User: What is the target?

Advisor: It is a T9SS C-terminal target domain-containing protein from Chryseotalea sanaruensis, possibly just one domain of it. The site is a surface of strands and adjoining loops, mixing hydrophobic and polar side chains.

User: The target sequence is: MTNARSLQITPDCDQFNVKVTVDQNNKVVLEVTGLKGKQLLHLVGNKGFAKQNISEEELNNLGKGSYVLIVIDQKGSENFCQKHVDFTIN

The starting nanobody is: QVQLVESGGGLVQAGGSLRLSCAASGNIGSINSMGWYRQTPGSQRELVATINSRNGNYAGNTNYVDSVKGRFTISGDNAKNTVYLQMSSLKPEDTAVYYCNLFEMNDDLEFIGFYWGQGTQVTVSS

A model of the two together, with the target as the first chain:
Amino acid sequence: MTNARSLQITPDCDQFNVKVTVDQNNKVVLEVTGLKGKQLLHLVGNKGFAKQNISEEELNNLGKGSYVLIVIDQKGSENFCQKHVDFTIN
Amino acid sequence: QVQLVESGGGLVQAGGSLRLSCAASGNIGSINSMGWYRQTPGSQRELVATINSRNGNYAGNTNYVDSVKGRFTISGDNAKNTVYLQMSSLKPEDTAVYYCNLFEMNDDLEFIGFYWGQGTQVTVSS
């Protein structure tokens, strides 16, 4: 029985995975697998804070707060994958 | 400014289905991602599903958290600036406030805005 695909998902986005952990020193560790194109990072914090094209180094200098990291795999001008990951700096 | 309004939440028995809607209003950028997060009291919001759009065309690029794969489907209605979360085979652990979000970019994938809806309660009884 070949039922039940409500949406067609591209395999490239299925393999694109992101994990964020925050260590005991409040250092942010970003693990990205399946990246096929250019990595772009955008960060949104609580209370309206936002930073475009944040670097992984800048992630390690964040102040206390709650954040959403948006991780983009830009594979072409009209093709991209993205994942959103919540984390908190205490 | 973009505004997001969720609807479709409610009380349902385990094994049942609900369809959430999120209507976006305002001037939305040509490249965006809409998605659903959920939150229980005392926890951080958890991503549930996302769908990408280019020029109002919701196609192809979806993502789901593992716990909902095969049960939830995110889709978009290009004409209405609306995304849907079809939830099936619901379980008590799916009980949460579900929040729509929109992340928008320009054609160079530069950040424009990130927005949350007010939330809609989904309660799954056993």

How should I read the results?

Advisor: All structures and binding effects here are computed, not measured. Numbering runs sequentially along each chain, without an antibody scheme. Each trial modifies the running best and is compared with it.

User: Comment on whether S33Y is predicted to favour or disfavour binding.

Advisor: It is predicted to disfavour binding, so the starting design stays. Binder Ser33, in CDR1, hydrogen-bonds to and rests against target Gln82. With tyrosine, no reliable complex emerges, suggesting too little room for a ring.

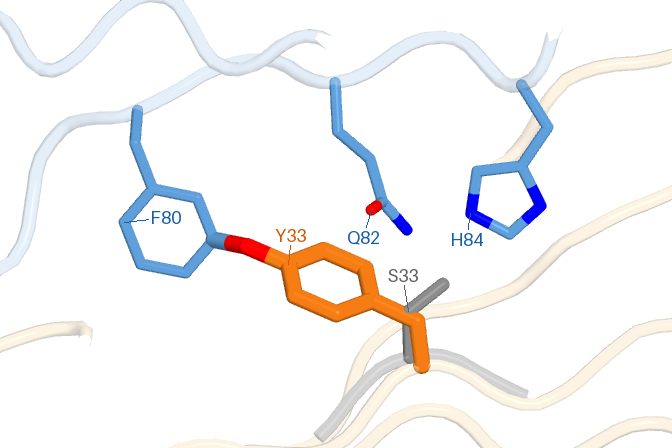
S33Y near target Phe80, Gln82 and His84, with the old side chain gray, the new one orange and target residues blue. These views use one predicted model apiece and draw its polar contacts as dashes; the description keeps to bonds found in a majority of the models.

User: Is predicted binding enhanced by N52T+R54K+F111L?

Advisor: No, it is essentially unaltered, and the set is not kept. In CDR2, Thr52 still touches target Phe80 but loses asparagine's hydrogen bond to that backbone. Lys54 bonds to the backbone of target Glu78, where arginine bonds to that of Ser77. In CDR3, Phe111 covers target His42, Val44, Ala50 and Gln52, whereas leucine keeps only His42. The nanobody shifts, and new framework contacts, including Leu47 against target His84, may offset the losses.

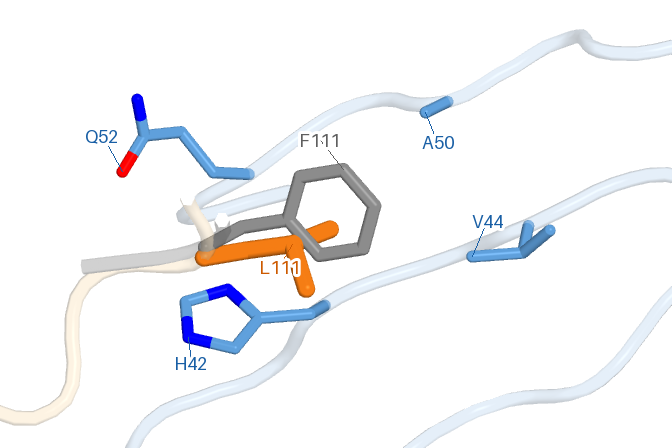
F111L beside target His42, Val44, Ala50 and Gln52.

User: Would D108S be expected to raise or lower binding?

Advisor: Raise it, most likely, and this becomes the running best. Neither aspartate nor serine at this CDR3 position touches the target consistently, so contacts don't explain the gain. Removing the charge or altering the loop's preferred shape might contribute.

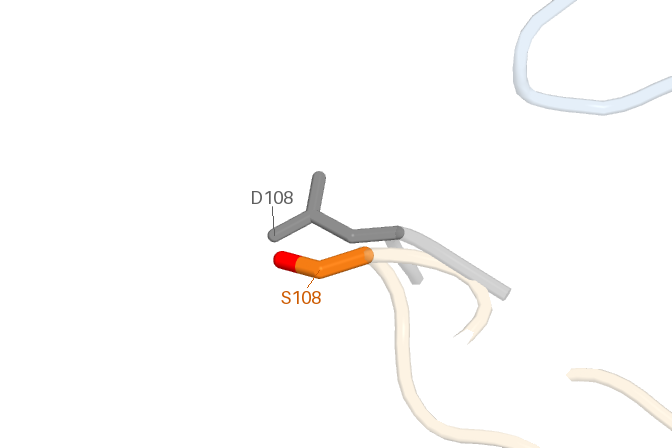
D108S, with no target residue near enough to draw.

User: Assume A59L+F111I+F114L is introduced. Is binding predicted to drop?

Advisor: Yes, it is predicted to drop, and the set is discarded. CDR2 position 59 only grazes the target either way. Ile111 keeps the backbone hydrogen bond to target Gln52 but trades phenylalanine's broad packing for His42. In CDR3, Phe114 lies across target Val44, Val68, Ile70 and His84, while leucine reaches only Val44. The binder shifts, and reduced hydrophobic coverage is a plausible cause of the drop.

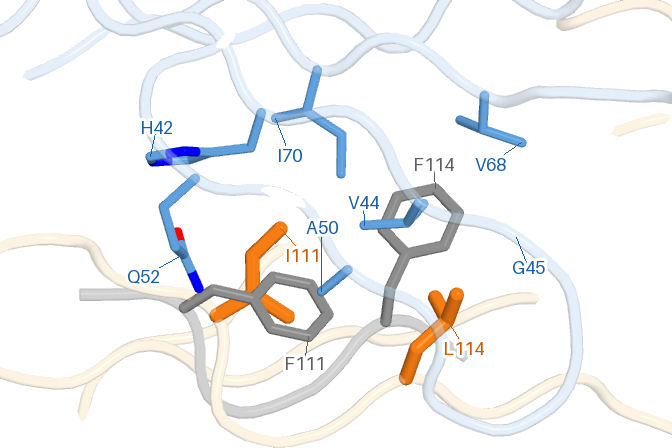
F111I and F114L among target His42, Val44, Ala50, Gln52, Val68 and Ile70.

User: Does N52K+F103Y+F114Y impair predicted binding?

Advisor: Yes, it is impaired, so the running best stands. The variant has no dependable placement. Lysine replaces the asparagine that bonds to target Phe80's backbone, while hydroxyls are added to Phe114 and to CDR3's Phe103, which lies on target Ile70, Ile72 and Gln82. Polar groups may suit these largely hydrophobic patches poorly, but no single substitution can be blamed.

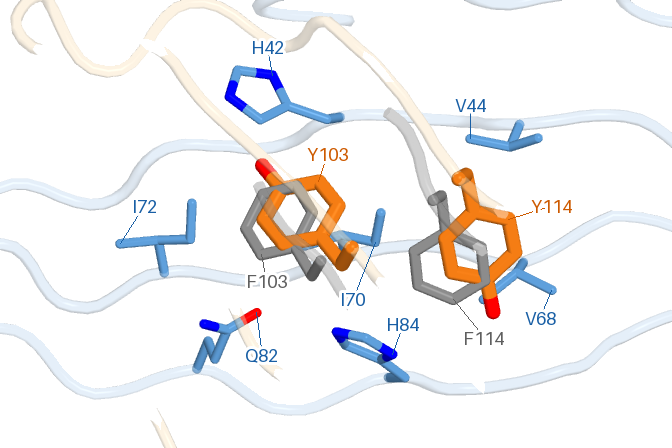
F103Y and F114Y near target Val44, Val68, Ile70, Ile72, Gln82 and His84.

User: How does F111I alone affect predicted binding?

Advisor: It disfavours binding and is set aside. Isoleucine retains target Gln52 and gains His42, but gives up Val44, Ala50 and Ile70. The nanobody moves, breaking hydrogen bonds from its Tyr37 and Asn52 to the target backbone. With these neighbouring residues, the smaller side chain apparently seats the loop less well.

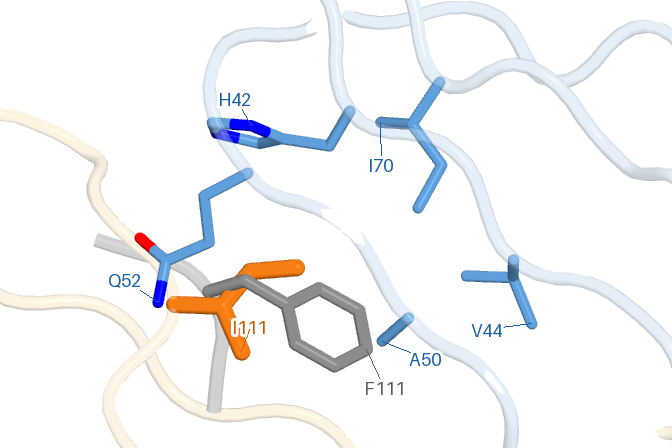
F111I beside target His42, Val44, Ala50, Gln52 and Ile70.

User: Is binding expected to be enhanced by S33R+A59L+F114L?

Advisor: No, diminished, and nothing carries forward. The modelled placement is uncertain. Arginine may crowd the spot where Ser33 meets target Phe80 and Gln82, and leucine offers less surface than Phe114. Their effects cannot be separated from that of the peripheral A59L.

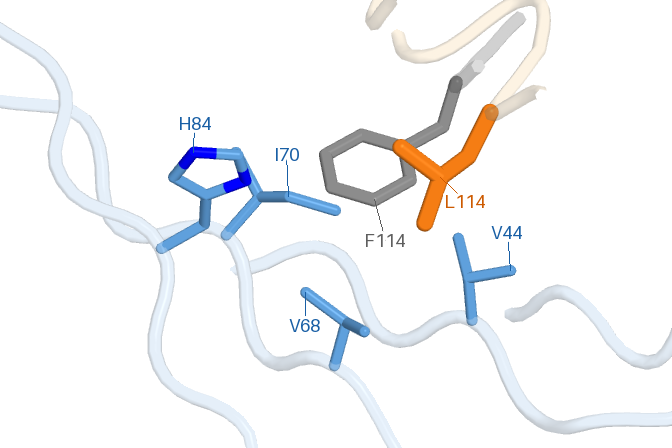
F114L near target Val44, Val68, Ile70 and His84.

User: Relative to the running best, would S108D+L109I+I112L raise or lower predicted binding?

Advisor: Lower it, most likely, so it is dropped. No trustworthy complex emerges from these CDR3 changes. Leu109 sits against target Leu40 and Gln74, with its backbone bonded to His42, and isoleucine's branching might disturb that. Positions 108 and 112 have no lasting contacts beforehand, although S108D undoes an earlier gain.

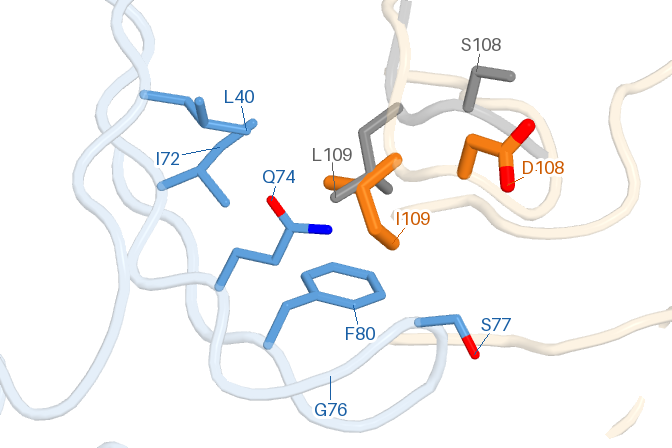
L109I and S108D near target Leu40, Ile72, Gln74, Ser77 and Phe80.

User: Suppose F111W is introduced. Is binding predicted to drop?

Advisor: Yes, predicted to drop, and Phe111 stays. The tryptophan variant cannot be placed with confidence. Its double ring may be too large for the space that phenylalanine occupies among target Val44, Ala50, Gln52 and Ile70.

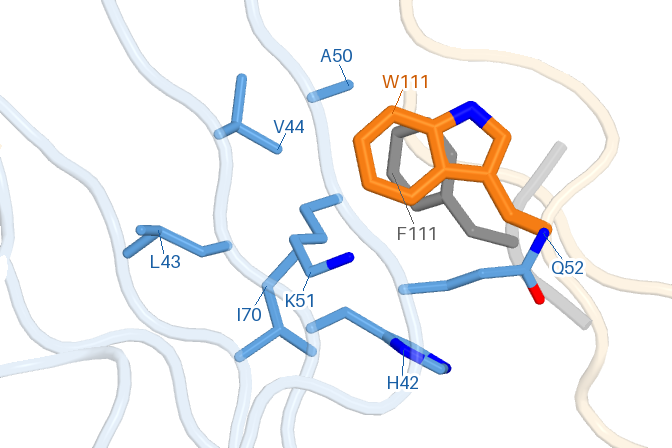
F111W among target His42, Val44, Ala50, Gln52 and Ile70.

User: Does F103T+L109G impair modelled binding?

Advisor: Yes, severely, and the pair is discarded. No convincing arrangement is found. Threonine replaces the ring lying on target Ile70, Ile72 and Gln82, and glycine removes the side chain against Leu40 and Gln74. Either loss could destabilize CDR3's fit.

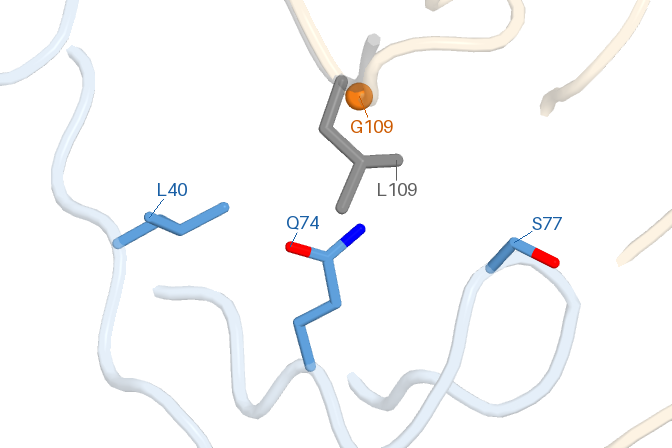
L109G near target Leu40, Gln74 and Ser77.

User: Comment on whether L109G alone favours or disfavours predicted binding.

Advisor: It strongly disfavours binding and is not kept. The placement is again unreliable, so this substitution suffices for a large loss. With the rest of CDR3 unchanged, the loop seems to depend on leucine's contact with target Leu40 and Gln74, or on its more restricted backbone.

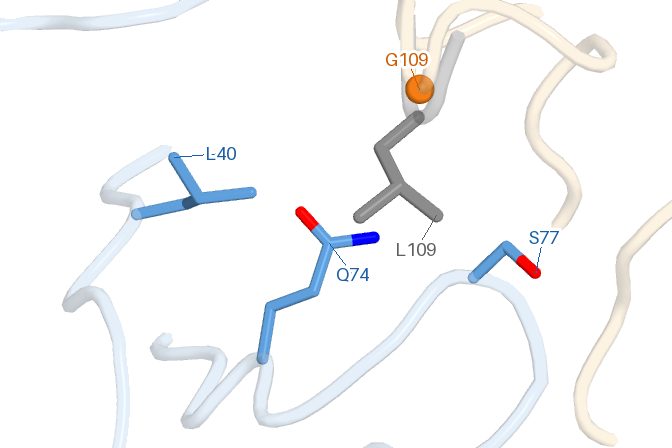
L109G on its own, beside target Leu40, Gln74 and Ser77.

User: Is predicted binding enhanced by F103L+L109G+F111I?

Advisor: Yes, greatly enhanced, making this the running best. Leu103 keeps target Ile70 and Gln82 but lets go of Ile72. Gly109 retains only the backbone bond to target His42. Ile111 lies against target His42 and Ile70, still bonded through its backbone to Gln52.

L109G and F111I each lower predicted binding alone, so the effects are not additive. Perhaps smaller side chains and a flexible glycine let CDR3 settle as a unit. The contacts don't account for so large a gain, and F103L is not tested separately.

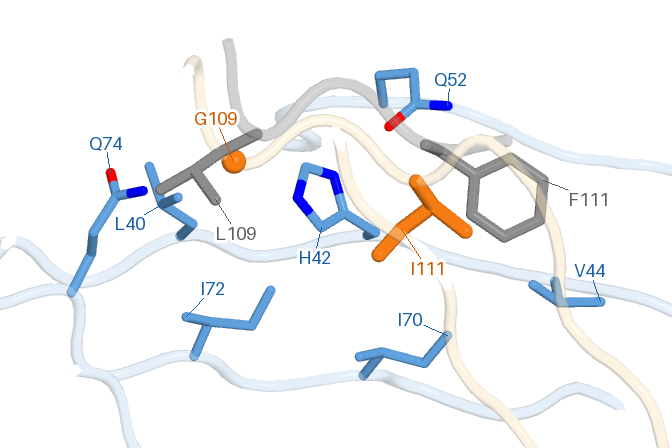
F111I and L109G among target Leu40, His42, Gln52, Ile70 and Gln74.

User: Would R54K+S108G be expected to raise or lower binding?

Advisor: Raise it, most likely, and both carry forward. Arg54 forms a salt bridge with target Glu78, which lysine only brushes. Position 108 skims target Leu40 and Gln74 as either serine or glycine. Contacts therefore don't explain the improvement. A second glycine might ease the CDR3 turn, but neither substitution is isolated.

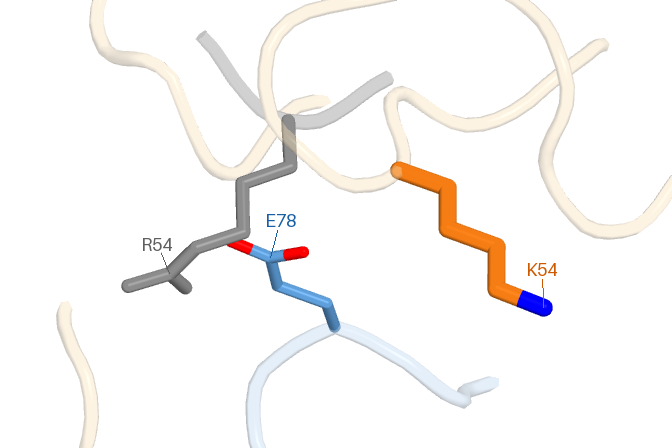
R54K near target Glu78, with the earlier binder overlaid on the variant's pose.

User: Assume G108L+I111V+F114R is introduced. Is binding predicted to drop?

Advisor: Yes, predicted to drop sharply, so the running best holds. There is no credible docked arrangement. Arginine brings a charge to the patch of target Val44, Val68 and Ile70, valine shortens the side chain touching His42 and Ile70, and leucine restricts the backbone at binder position 108. Any of these could contribute.

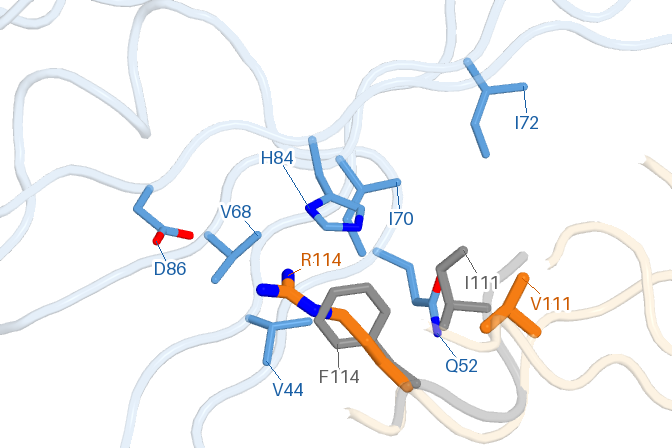
F114R and I111V near target Val44, Gln52, Val68, Ile70 and His84, with the variant overlaid on the earlier design's pose.

User: Does F114Y impair predicted binding?

Advisor: Yes, heavily, and Phe114 is retained. Tyrosine keeps target Val44, Ile70 and His84 and adds a hydrogen bond to His84, but loses Val68. Meanwhile, binder Asn101 loses both its hydrogen bond and its packing with His84. The hydroxyl seems to displace an existing partner while fitting the hydrophobic patch less well.

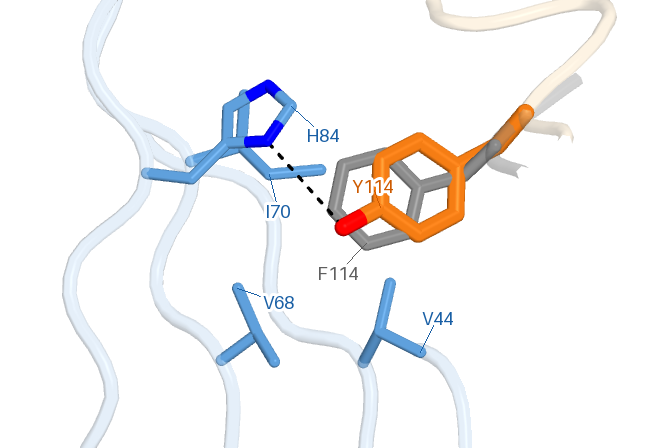
F114Y beside target Val44, Val68, Ile70 and His84.

User: Is I31L+G109D predicted to favour or disfavour binding?

Advisor: It is predicted to disfavour binding and is not adopted. In CDR1, position 31 moves from target Ser77 to Phe80. Asp109 keeps the backbone bond to target His42, touches Leu40 and hydrogen-bonds to Gln74. However, binder Ile111 loses target Ile70, and binder Asn55 loses its backbone bond to Glu78. These losses, or a charge beside Leu40, may outweigh the additions, though the two substitutions remain confounded.

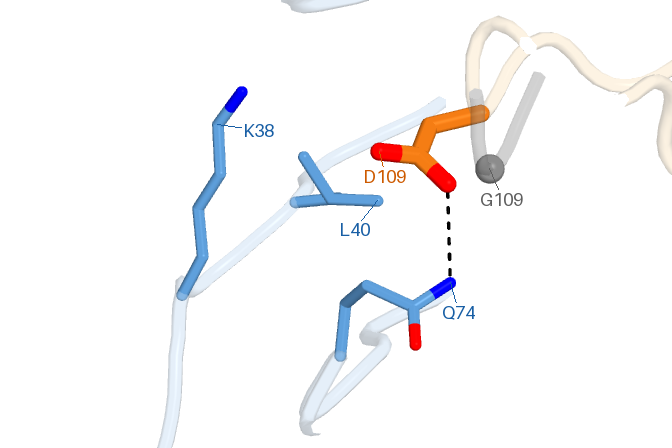
G109D near target Lys38, Leu40 and Gln74.

User: Which design is best overall?

Advisor: The one carrying R54K+F103L+D108G+L109G+F111I relative to the start. Its predicted binding is far better, and its interface is modelled with confidence.

Its sequence is: QVQLVESGGGLVQAGGSLRLSCAASGNIGSINSMGWYRQTPGSQRELVATINSKNGNYAGNTNYVDSVKGRFTISGDNAKNTVYLQMSSLKPEDTAVYYCNLLEMNDGGEIIGFYWGQGTQVTVSS

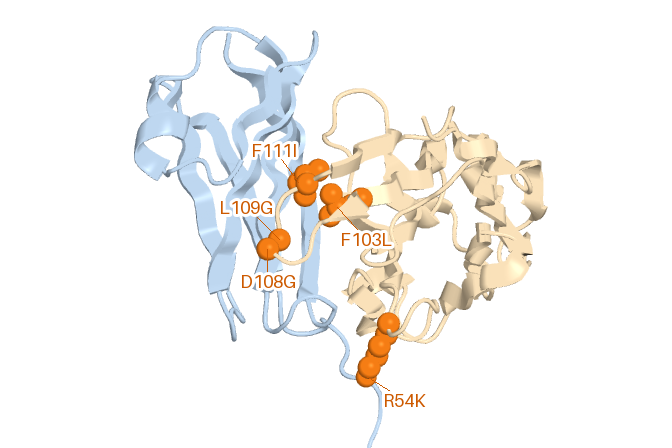
The whole final complex, with the target pale blue, the binder pale orange and side chains that differ from the start as orange spheres.

User: What does this target want from a binder?

Advisor: The predictions favour hydrophobic CDR3 side chains across the target's strands: Phe114 on Val44, Val68, Ile70 and His84, Leu103 and Ile111 on Ile70, and Met105 on Ile72 and Phe80. They favour Leu103, Gly109 and Ile111 as a set, with the loop's backbone bonded to target His42 and Gln52, and a small, uncharged residue at binder position 108.

Polar contacts surround this core. Binder Ser33 bonds to target Gln82, Asn52 to Phe80's backbone, and Tyr37 and Asn101 to His84. Framework Arg45 and Lys69 form salt bridges with target Asp86 and Asp14, although no trial varies those two positions.

The predictions argue against bulk at binder position 33, tryptophan at 111, replacing Phe114, and introducing L109G or F111I alone. They also suggest that an extra hydrogen bond is a poor trade when it disturbs packing already in place.